A nanobody against a DsrE family protein

The surface this nanobody covered in the models consisted of two helical stretches of a DsrE family protein from Gammaproteobacteria, together with the loop leaving each. One helix offered mostly nonpolar side chains and was followed by an aspartate. The other was more polar, with histidine, asparagine and glutamine on display.

The target sequence, possibly one domain of the full protein: MEHNGSQRVLILVASGPSTPARCAAPFHIATLLACMDAEVTLYLTGVGTQLARREVAASLRAVEGGEPLLHFIRNAKQAGSRLLMCRQSGVQLDP

The starting nanobody: DVQLVESGGGLVQPGGSLRLSCAASESNSSKYLRAWYRQGPGEQRELVAVIFSSGDAFYADSVKGRFTISRDNAKNMVYLLMSNLRPEDTAVYYCNRNKRGPWGQGTQVTVSS

A model of the two together, with the target as the first chain:
């Protein structure tokens, strides 16, 4: 019997719009893992929670001339990744 | 829903080449990533390659260096050029966006001497 891609992966997203170069990679990696049958959860925390705002995701680009962050987020969701956001006191750190 | 049609499979000798095609009838909403999967006899479906809207590609280790995924966004086509084929590449090949389906009929690739 083969035990398959029931691997569960948690990716923490703590970087926000002030570090645009760091924002696309977590969603890109999540996409690849989900395509490989992993159960992927992206957990947005700290300033990373700002990436969940559509206007931010639509305008933020990790590289000049590249795709907006929203594209990477949509890929991750289409591949089956789950997005969760930290809302609890003590772990919600965005002023 | 998305309709994906695979073609280009066939019988080929070890070391041979084939080009698979994936035609999509999707509307023009947002660009999609596209992936090739394969399923050998009695096996689970496994990822072969992914192409992203950027044109970047990812390959499973077992096919890296032998297979090339490409896309033509204007025609909604994705291709898989398979070179230096081996018997273990024998499988039904499927084109999809993710592992969850719905799946097309696939295209059979048989590598046998």
């Amino acid at each position: 019997m083969e035990h398959n891609g029931s691997q569960r992966v948690l990716i923490l997203v703590a970087s926000g719009p002030s570090t645009p170069a760091r924002c696309a990679a977590p969603f890109h990696i999540a996409t690849l893992l989900a395509c490989m049958d992993a159960e992927v959860t992206l957990y947005l925390t700290g300033v990373g929670t700002q990436l969940a705002r559509r206007e931010v995701a639509a305008s933020l680009r990790a590289v000049e001339g590249g795709e907006p962050l929203l594209h990477f987020i949509r890929n991750a969701k289409q591949a089956g990744s789950r997005l969760l956001m930290c809302r609890q006191s003590g772990v919600q750190l965005d002023p | 829903d998305v309709q994906l049609v695979e073609s280009g499979g066939g019988l080929v000798q070890p070391g041979g080449s084939l080009r698979l095609s994936c035609a999509a009838s999707e509307s023009n909403s947002s660009k999609y990533l596209r992936a090739w999967y394969r399923q050998g006899p009695g096996e689970q479906r496994e990822l072969v390659a992914v192409i992203f809207s950027s044109g970047d590609a990812f390959y499973a280790d077992s096919v890296k260096g032998r297979f090339t995924i490409s896309r033509d966004n204007a025609k909604n086509m994705v291709y898989l050029l398979m070179s230096n084929l081996r018997p273990e590449d024998t499988a039904v090949y499927y084109c999809n966006r993710n592992k969850r389906g719905p799946w097309g009929q696939g295209t059979q690739v048989t590598v046998s001497s």

Residues are numbered sequentially along each chain, not by an antibody scheme. All structures here were predicted, and every verdict on binding came from evaluating those modelled interfaces, not from measurement.

In the starting model, the binder's Tyr32 and Leu33 in CDR1 lay against target Gln78 and Asn75, respectively. Framework residues Tyr37 and Leu47, with Val50, Phe52 and Phe58 of CDR2, covered the nonpolar helix around target Leu32, Cys35 and Met36. From CDR3, Lys99 formed a salt bridge with target Asp37. Each variant was compared with the parent sequence, meaning the best design up to that point.

N98G, in CDR3, left predicted binding about where it was. The binder's Asn98 had hydrogen-bonded to the backbone of target Gln78 and rested on Ala79, whereas glycine only grazed Cys35. Those asparagine contacts apparently counted for little in this pose. The parent sequence was kept.

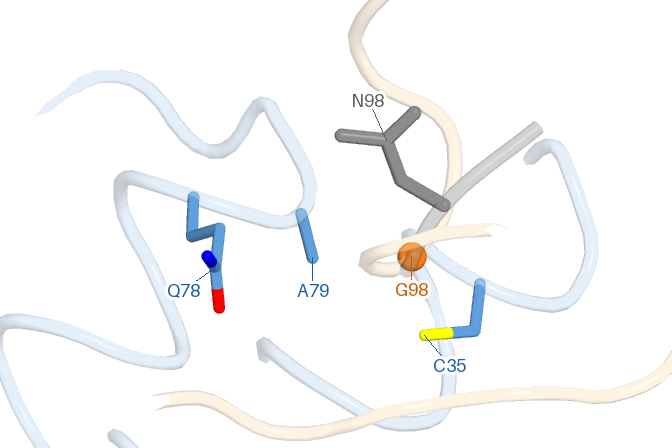
N98G near target Cys35, Gln78 and Ala79, with the old side chain in gray, the new one in orange and target residues in blue. Here and below, any dashes link polar atoms that lie close in one sampled model; a bond that most other predictions lack is treated as absent in the text.

L33A, in CDR1, was predicted to improve binding. Leucine had leaned on target Asn75, while alanine made only a faint contact with Gln78, and the nanobody shifted. The binder's Phe52 gained contacts with target Thr31, Asn75 and Gln78. In exchange, binder Tyr32 left Gln78, Tyr37 lost its hydrogen bond to the Cys35 backbone, and Leu47 came off Met36. Trimming the leucine probably allowed the aromatic ring to settle across both helices. This variant became the parent sequence.

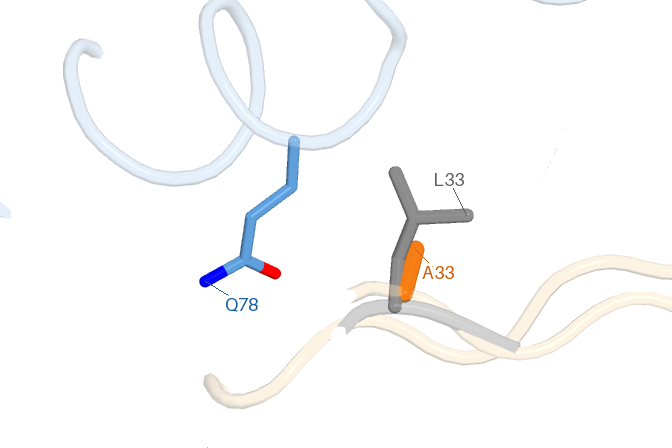
L33A beside target Gln78, with the old binder superimposed on the new pose.

With S30L/F58Y, predicted binding hardly changed. In CDR1, Ser30 had no stable contact, and Leu30 made a hydrogen bond to target Gln78 through its own backbone. In CDR2, Phe58 had covered target Leu32 and Cys35, whereas tyrosine covered His28 and Leu32. Either both changes were minor or they offset each other, and neither was carried forward.

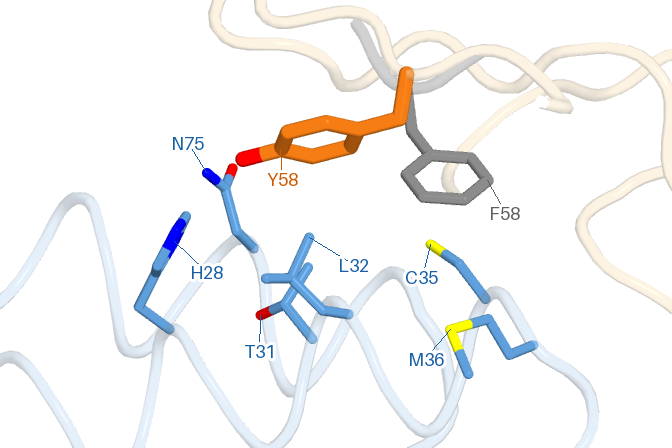
F58Y among target His28, Thr31, Leu32, Cys35, Met36 and Asn75.

Binding was predicted to improve with K31Q/R97D. Neither position did much directly: in CDR1, Lys31 had brushed target Gln78 and glutamine brushed Lys77 and Gln78, while CDR3 position 97 had no lasting contact before or after. Nearby, however, the binder's Ala33 gained a backbone-to-backbone hydrogen bond with target Gln78. The pair may have helped CDR1 sit closer, or the reduced positive charge may have suited a surface bearing Arg74 and Lys77. The credit could not be divided, and both mutations joined the parent sequence.

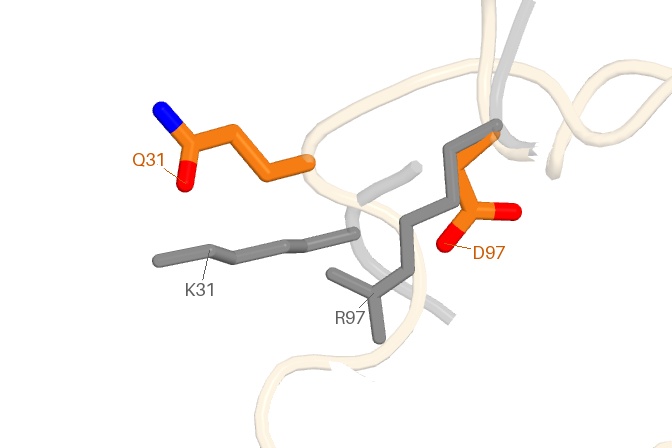
K31Q and R97D, with no target residue near enough to be drawn.

V50D/S54I, both in CDR2, was predicted to impair binding severely. Val50 had lain at the fringe of target Cys35, and Ser54 had hydrogen-bonded to target Asn75. The variant could not be placed reliably, so there were no new contacts to inspect. A charge beside the nonpolar helix and the loss of a hydroxyl facing the polar one were both plausible causes. The parent sequence stood.

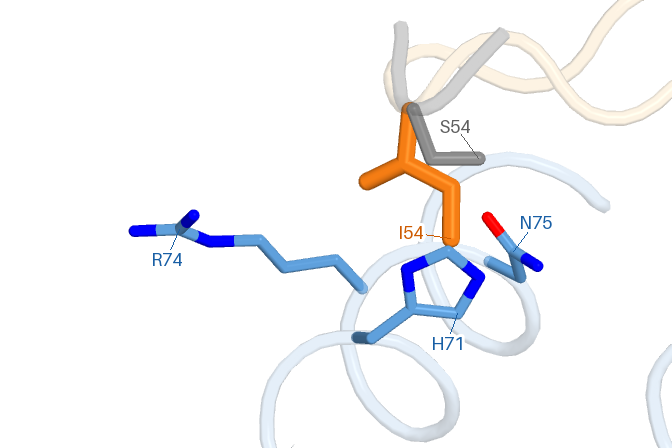
S54I near target His71, Arg74 and Asn75, with the variant overlaid on the earlier design's pose.

A33I brought a large predicted loss of binding and was dropped. The binder's Ala33 had been pressed against target Gln78, with their backbones hydrogen-bonded, and with isoleucine no convincing pose emerged. A side chain that branches right next to the backbone probably could not fit where the chains approached so closely.

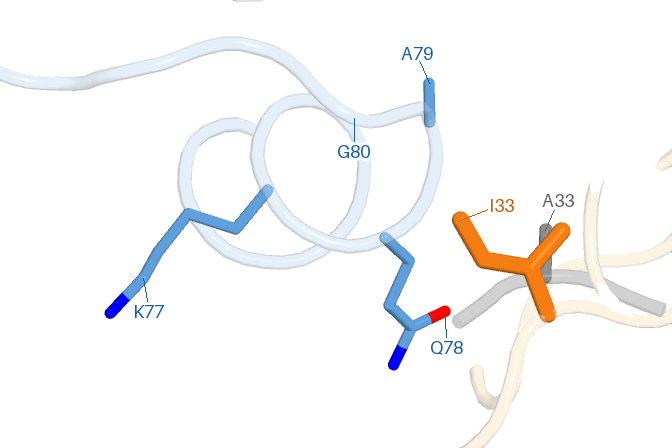
A33I beside target Lys77, Gln78, Ala79 and Gly80, with the variant placed on the earlier design's pose.

A33I/K99P was also predicted to impair binding heavily. The nanobody took a different pose, in which Ile33 lay on target Thr31 and Asn75 in place of alanine's bond to Gln78. In CDR3, Pro99 touched target Cys35 and Ala79 but could not replace the lysine's salt bridge to Asp37. Since A33I was damaging by itself, the cost of the proline remained unknown. Neither mutation was kept.

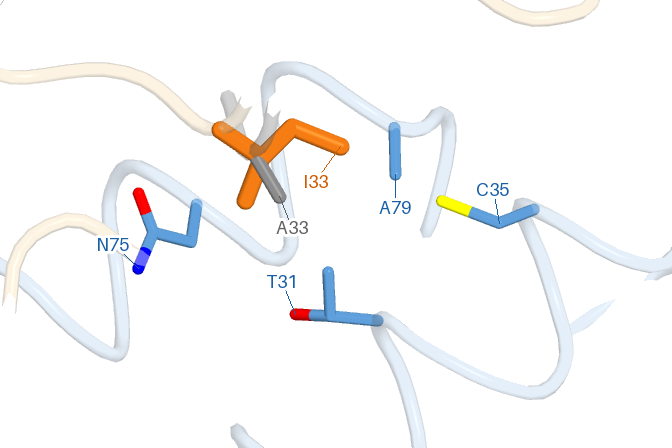
A33I with target Thr31, Cys35, Asn75 and Ala79, the old binder aligned to the new pose.

For D56N/N98T, the prediction was much weaker binding. Asp56 in CDR2 had hydrogen-bonded to target His71 and Asn75, and Asn98 in CDR3 now bonded to the backbone of target Ala79. The variant gave no dependable pose. Asparagine removes the charge at 56 and swaps an acceptor for a donor, while threonine shortens the reach at 98. The earlier tolerance of Gly98 cast some suspicion on D56N, but that result came from before the pose shifted. The parent sequence was unchanged.

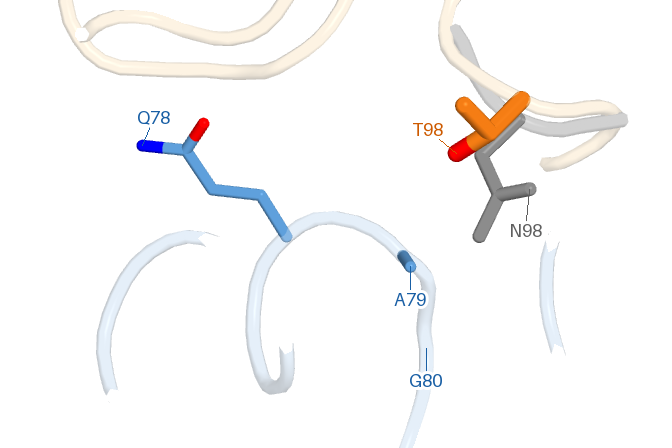
N98T near target Gln78, Ala79 and Gly80, with the variant set onto the earlier design's pose.

F52L/F58L was predicted to impair binding sharply. In the parent sequence, the binder's Phe52 spanned target Thr31, Cys35, Asn75, Gln78 and Ala79, and Phe58 covered Leu32 and Cys35. With leucines at both CDR2 positions, no trustworthy complex formed in the model. Leucine is hydrophobic too, so the breadth and flatness of one or both rings probably mattered. The phenylalanines stayed.

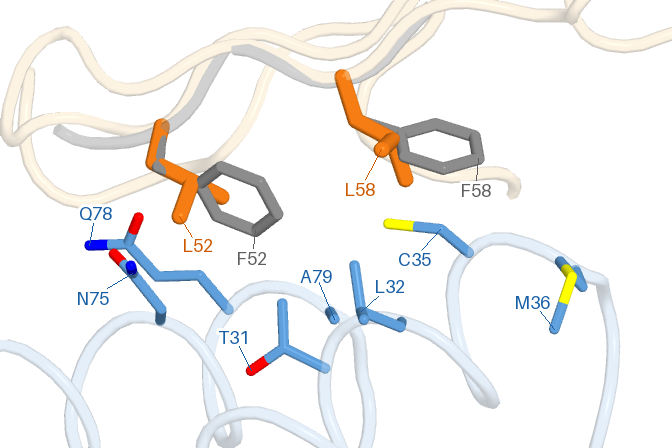
F52L and F58L facing target Thr31, Leu32, Cys35, Asn75 and Gln78, with the variant laid over the earlier design's pose.

S53H/S54T, in CDR2, was predicted to improve binding. Ser53 had hydrogen-bonded to target Gln78 through both backbone and side chain; histidine kept the backbone bond and packed against the glutamine instead. Thr54 preserved serine's hydrogen bond to target Asn75 and added packing against His71, Arg74 and Asn75. Both residues thus covered more of the polar helix while remaining polar, a likely source of the gain, though neither was tested alone. Both entered the parent sequence.

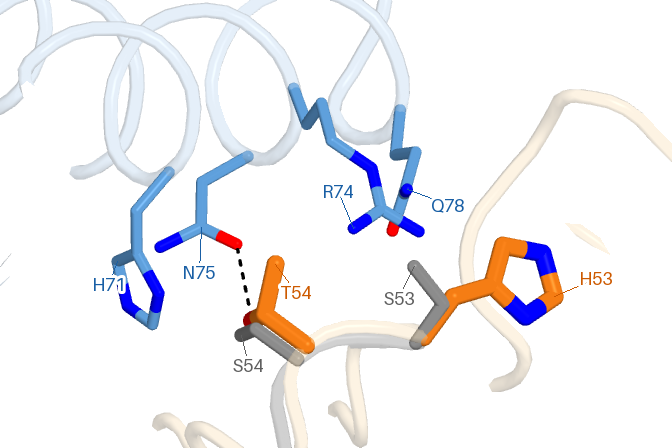
S53H and S54T against target His71, Arg74, Asn75 and Gln78.

A steep fall in predicted binding followed F52W/R100K. The pose changed, and the binder's Trp52 lay on target His28, Thr31 and Leu32, hydrogen-bonding to His28 but no longer bridging the helices as phenylalanine had. In CDR3, Arg100 had only skimmed target Gly80, whereas lysine bonded to the Ala34 backbone, touched Cys35 and paired with Asp37. These new contacts evidently did not make up for the old arrangement, which the larger indole may have been unable to fit. The variant was set aside.

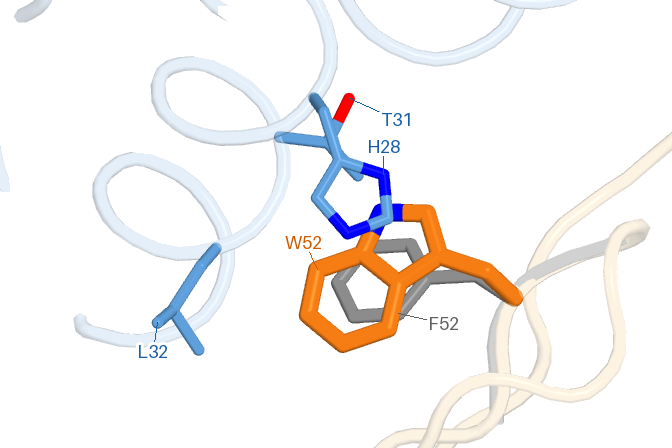
F52W with target His28, Thr31 and Leu32, the old binder superimposed on the new pose.

A33I/F52W was likewise predicted to impair binding greatly and was not adopted. In another altered pose, the binder's Trp52 again moved to target His28, Thr31 and Leu32. Ile33 sat on target Thr31 and Asn75, with a backbone hydrogen bond to Asn75 replacing alanine's bond to Gln78. Both tryptophan variants thus took position 52 off the polar helix, although each carried a second mutation.

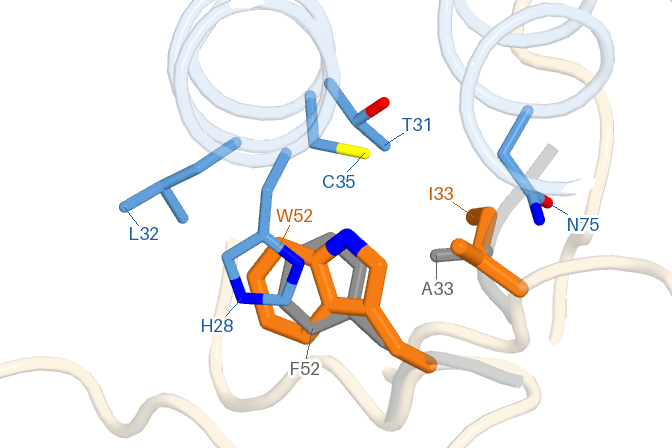
A33I and F52W near target His28, Thr31, Leu32, Cys35 and Asn75, with the old binder overlaid on the new pose.

Y32N/A33S, in CDR1, weakened predicted binding by a wide margin. The binder's Tyr32 had rested on target Gly80, and asparagine found no steady partner. Ser33 still touched target Gln78 but lacked the backbone-to-backbone bond. Binder Gln31 picked up a backbone hydrogen bond to Gln78, while Thr54 lost contact with target Arg74. A small residue at 33 was therefore not enough, at least without the tyrosine beside it. The parent sequence was retained.

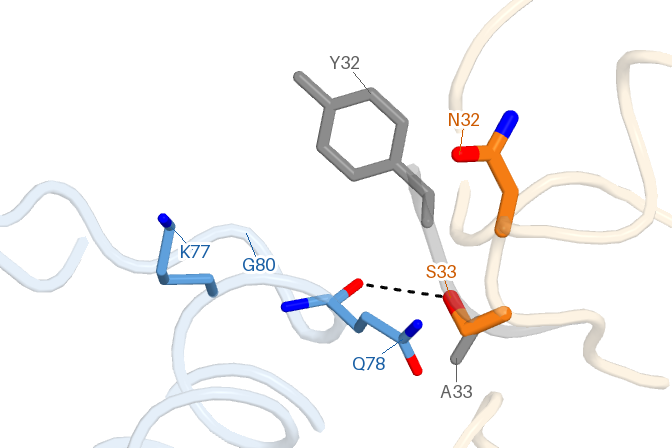
Y32N and A33S beside target Lys77, Gln78 and Gly80.

The models predicted that F58L/R100P would impair binding severely, and they offered no reliable pose. Leucine removed the binder's ring from target Leu32 and Cys35, as in the earlier double leucine variant. Arg100 had been only marginally in touch with target Gly80, but proline could have distorted the CDR3 backbone next to Lys99. Either might have been responsible, and both were discarded.

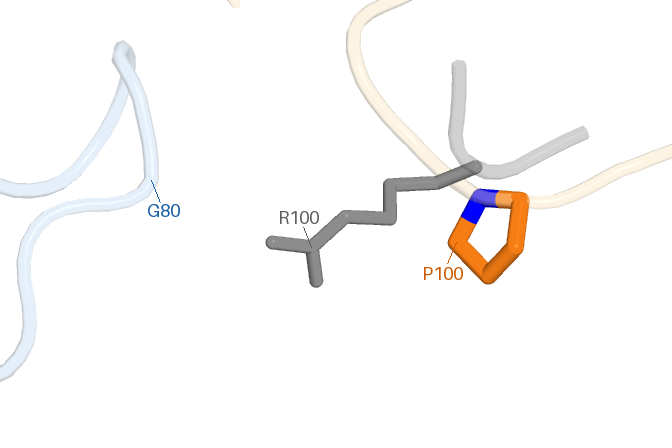
R100P near target Gly80, with the variant placed on the earlier design's pose.

Y32L/F52L was predicted to bind far more weakly than the parent sequence and was rejected. It removed the binder's aromatic cover from target Gly80 and the ring that spanned the helices, and no credible pose remained. Both variants containing Leu52 had now behaved this way, consistent with a need for phenylalanine, though each had also lost another aromatic residue.

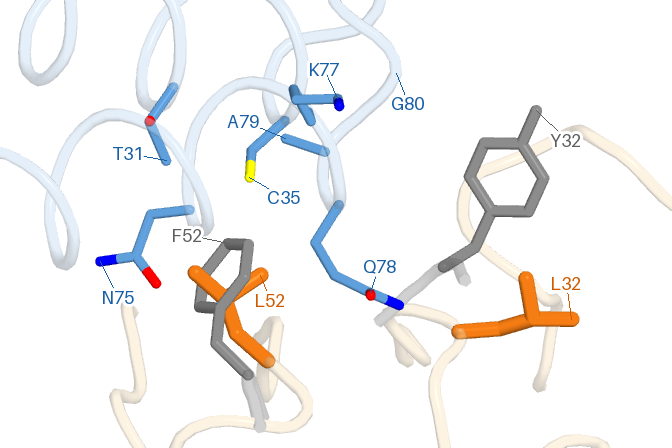
Y32L and F52L facing target Thr31, Cys35, Asn75, Gln78, Ala79 and Gly80.

Y32N/H53Q was predicted to impair binding, though less drastically. The binder's Asn32 gave up the tyrosine's contact with target Gly80 and only brushed Gln78. Gln53 kept the backbone bond to Gln78 but traded histidine's packing for a side-chain hydrogen bond, and binder Asn98 gained a bond to the Gln78 backbone. Extra hydrogen bonds apparently did not repay the lost ring packing, so the parent sequence stayed. The milder loss also suggested that Ser33 had contributed to the larger one with Y32N/A33S.

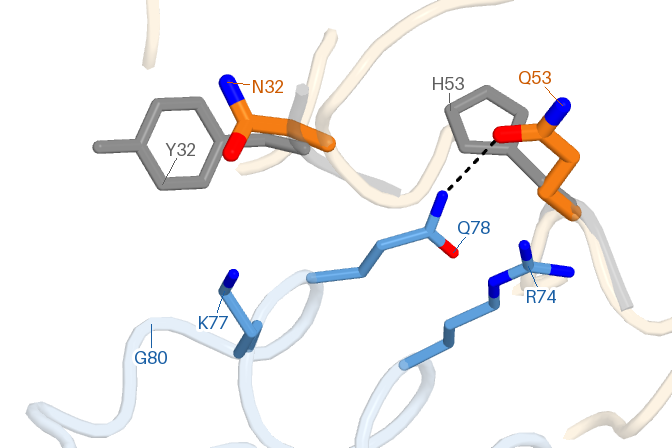
Y32N and H53Q around target Arg74, Lys77, Gln78 and Gly80.

A33I alone, now on the parent sequence carrying His53 and Thr54, was again predicted to impair binding severely and was not kept. Isoleucine lay on target Thr31, the backbone bond to Gln78 was gone, and the pose shifted. The binder's Phe52 lost target Cys35, Asn75 and Gln78 and picked up His28. Binder Tyr37 regained its bond to the Cys35 backbone, and His53 reached target Glu67. This partly reversed the changes seen with L33A, supporting the idea that bulk at 33 kept Phe52 from its favored seat.

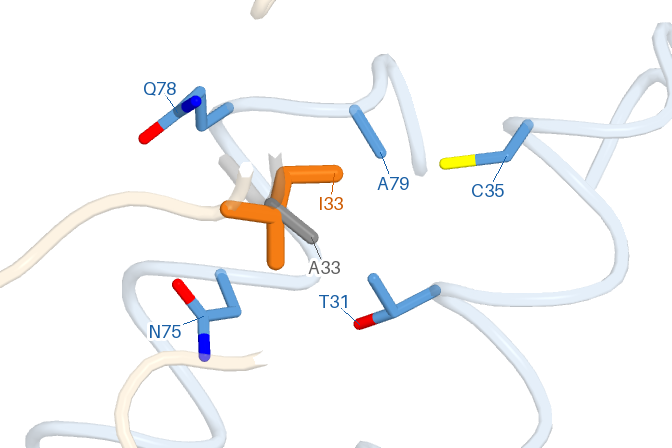
A33I with target Thr31, Cys35, Asn75, Gln78 and Ala79, the old binder aligned to the new pose.

The best design carried K31Q/L33A/S53H/S54T/R97D. It was predicted to bind far better than the starting nanobody, and its interface was modelled with confidence.

Its sequence: DVQLVESGGGLVQPGGSLRLSCAASESNSSQYARAWYRQGPGEQRELVAVIFHTGDAFYADSVKGRFTISRDNAKNMVYLLMSNLRPEDTAVYYCNDNKRGPWGQGTQVTVSS

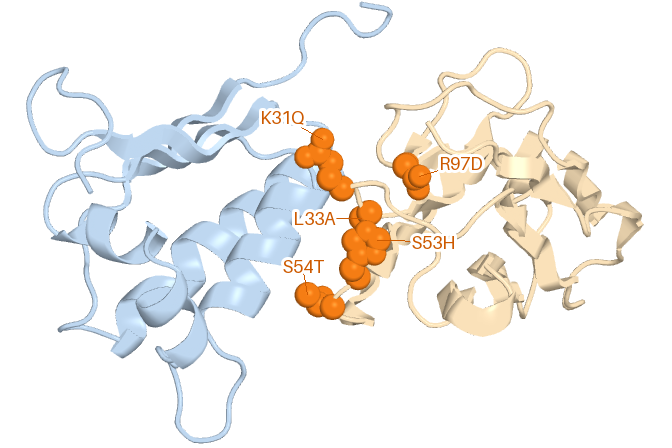
The whole final complex, with the target in pale blue, the binder in pale orange and the side chains that differ from the start as orange spheres.

Overall, the predictions favored a binder that came close to target Gln78 and bridged both helices. The clearest preference was for alanine at binder position 33, whose backbone could pair with that of Gln78. Phenylalanine at 52 spanned the helices, and an aromatic ring at 58 covered target Leu32, with tyrosine tolerated in the one pairing tried. Tyr32 lay over target Gly80, and framework Leu47 rested on Cys35. Along target His71, Arg74, Asn75 and Gln78, the models favored polar residues that could pack as well as hydrogen-bond, namely His53 and Thr54, with Asp56 adding further bonds. In CDR3, Asn98 bonded to the target's Ala79 backbone and Lys99 paired with Asp37, though neither was shown to be essential. Gln31 and Asp97 were favored as a pair despite little direct contact.

The main thing the predictions argued against was bulk at binder position 33. On the weaker evidence of paired mutations, they also disfavored serine there, leucine or tryptophan at 52, losing the rings at 32 or 58, aspartate at 50, stripping the hydroxyl from 54 or the charge from 56, and proline at 99 or 100. New contacts were no benefit in the models when they came at the expense of Ala33 and Phe52 sitting against the polar helix.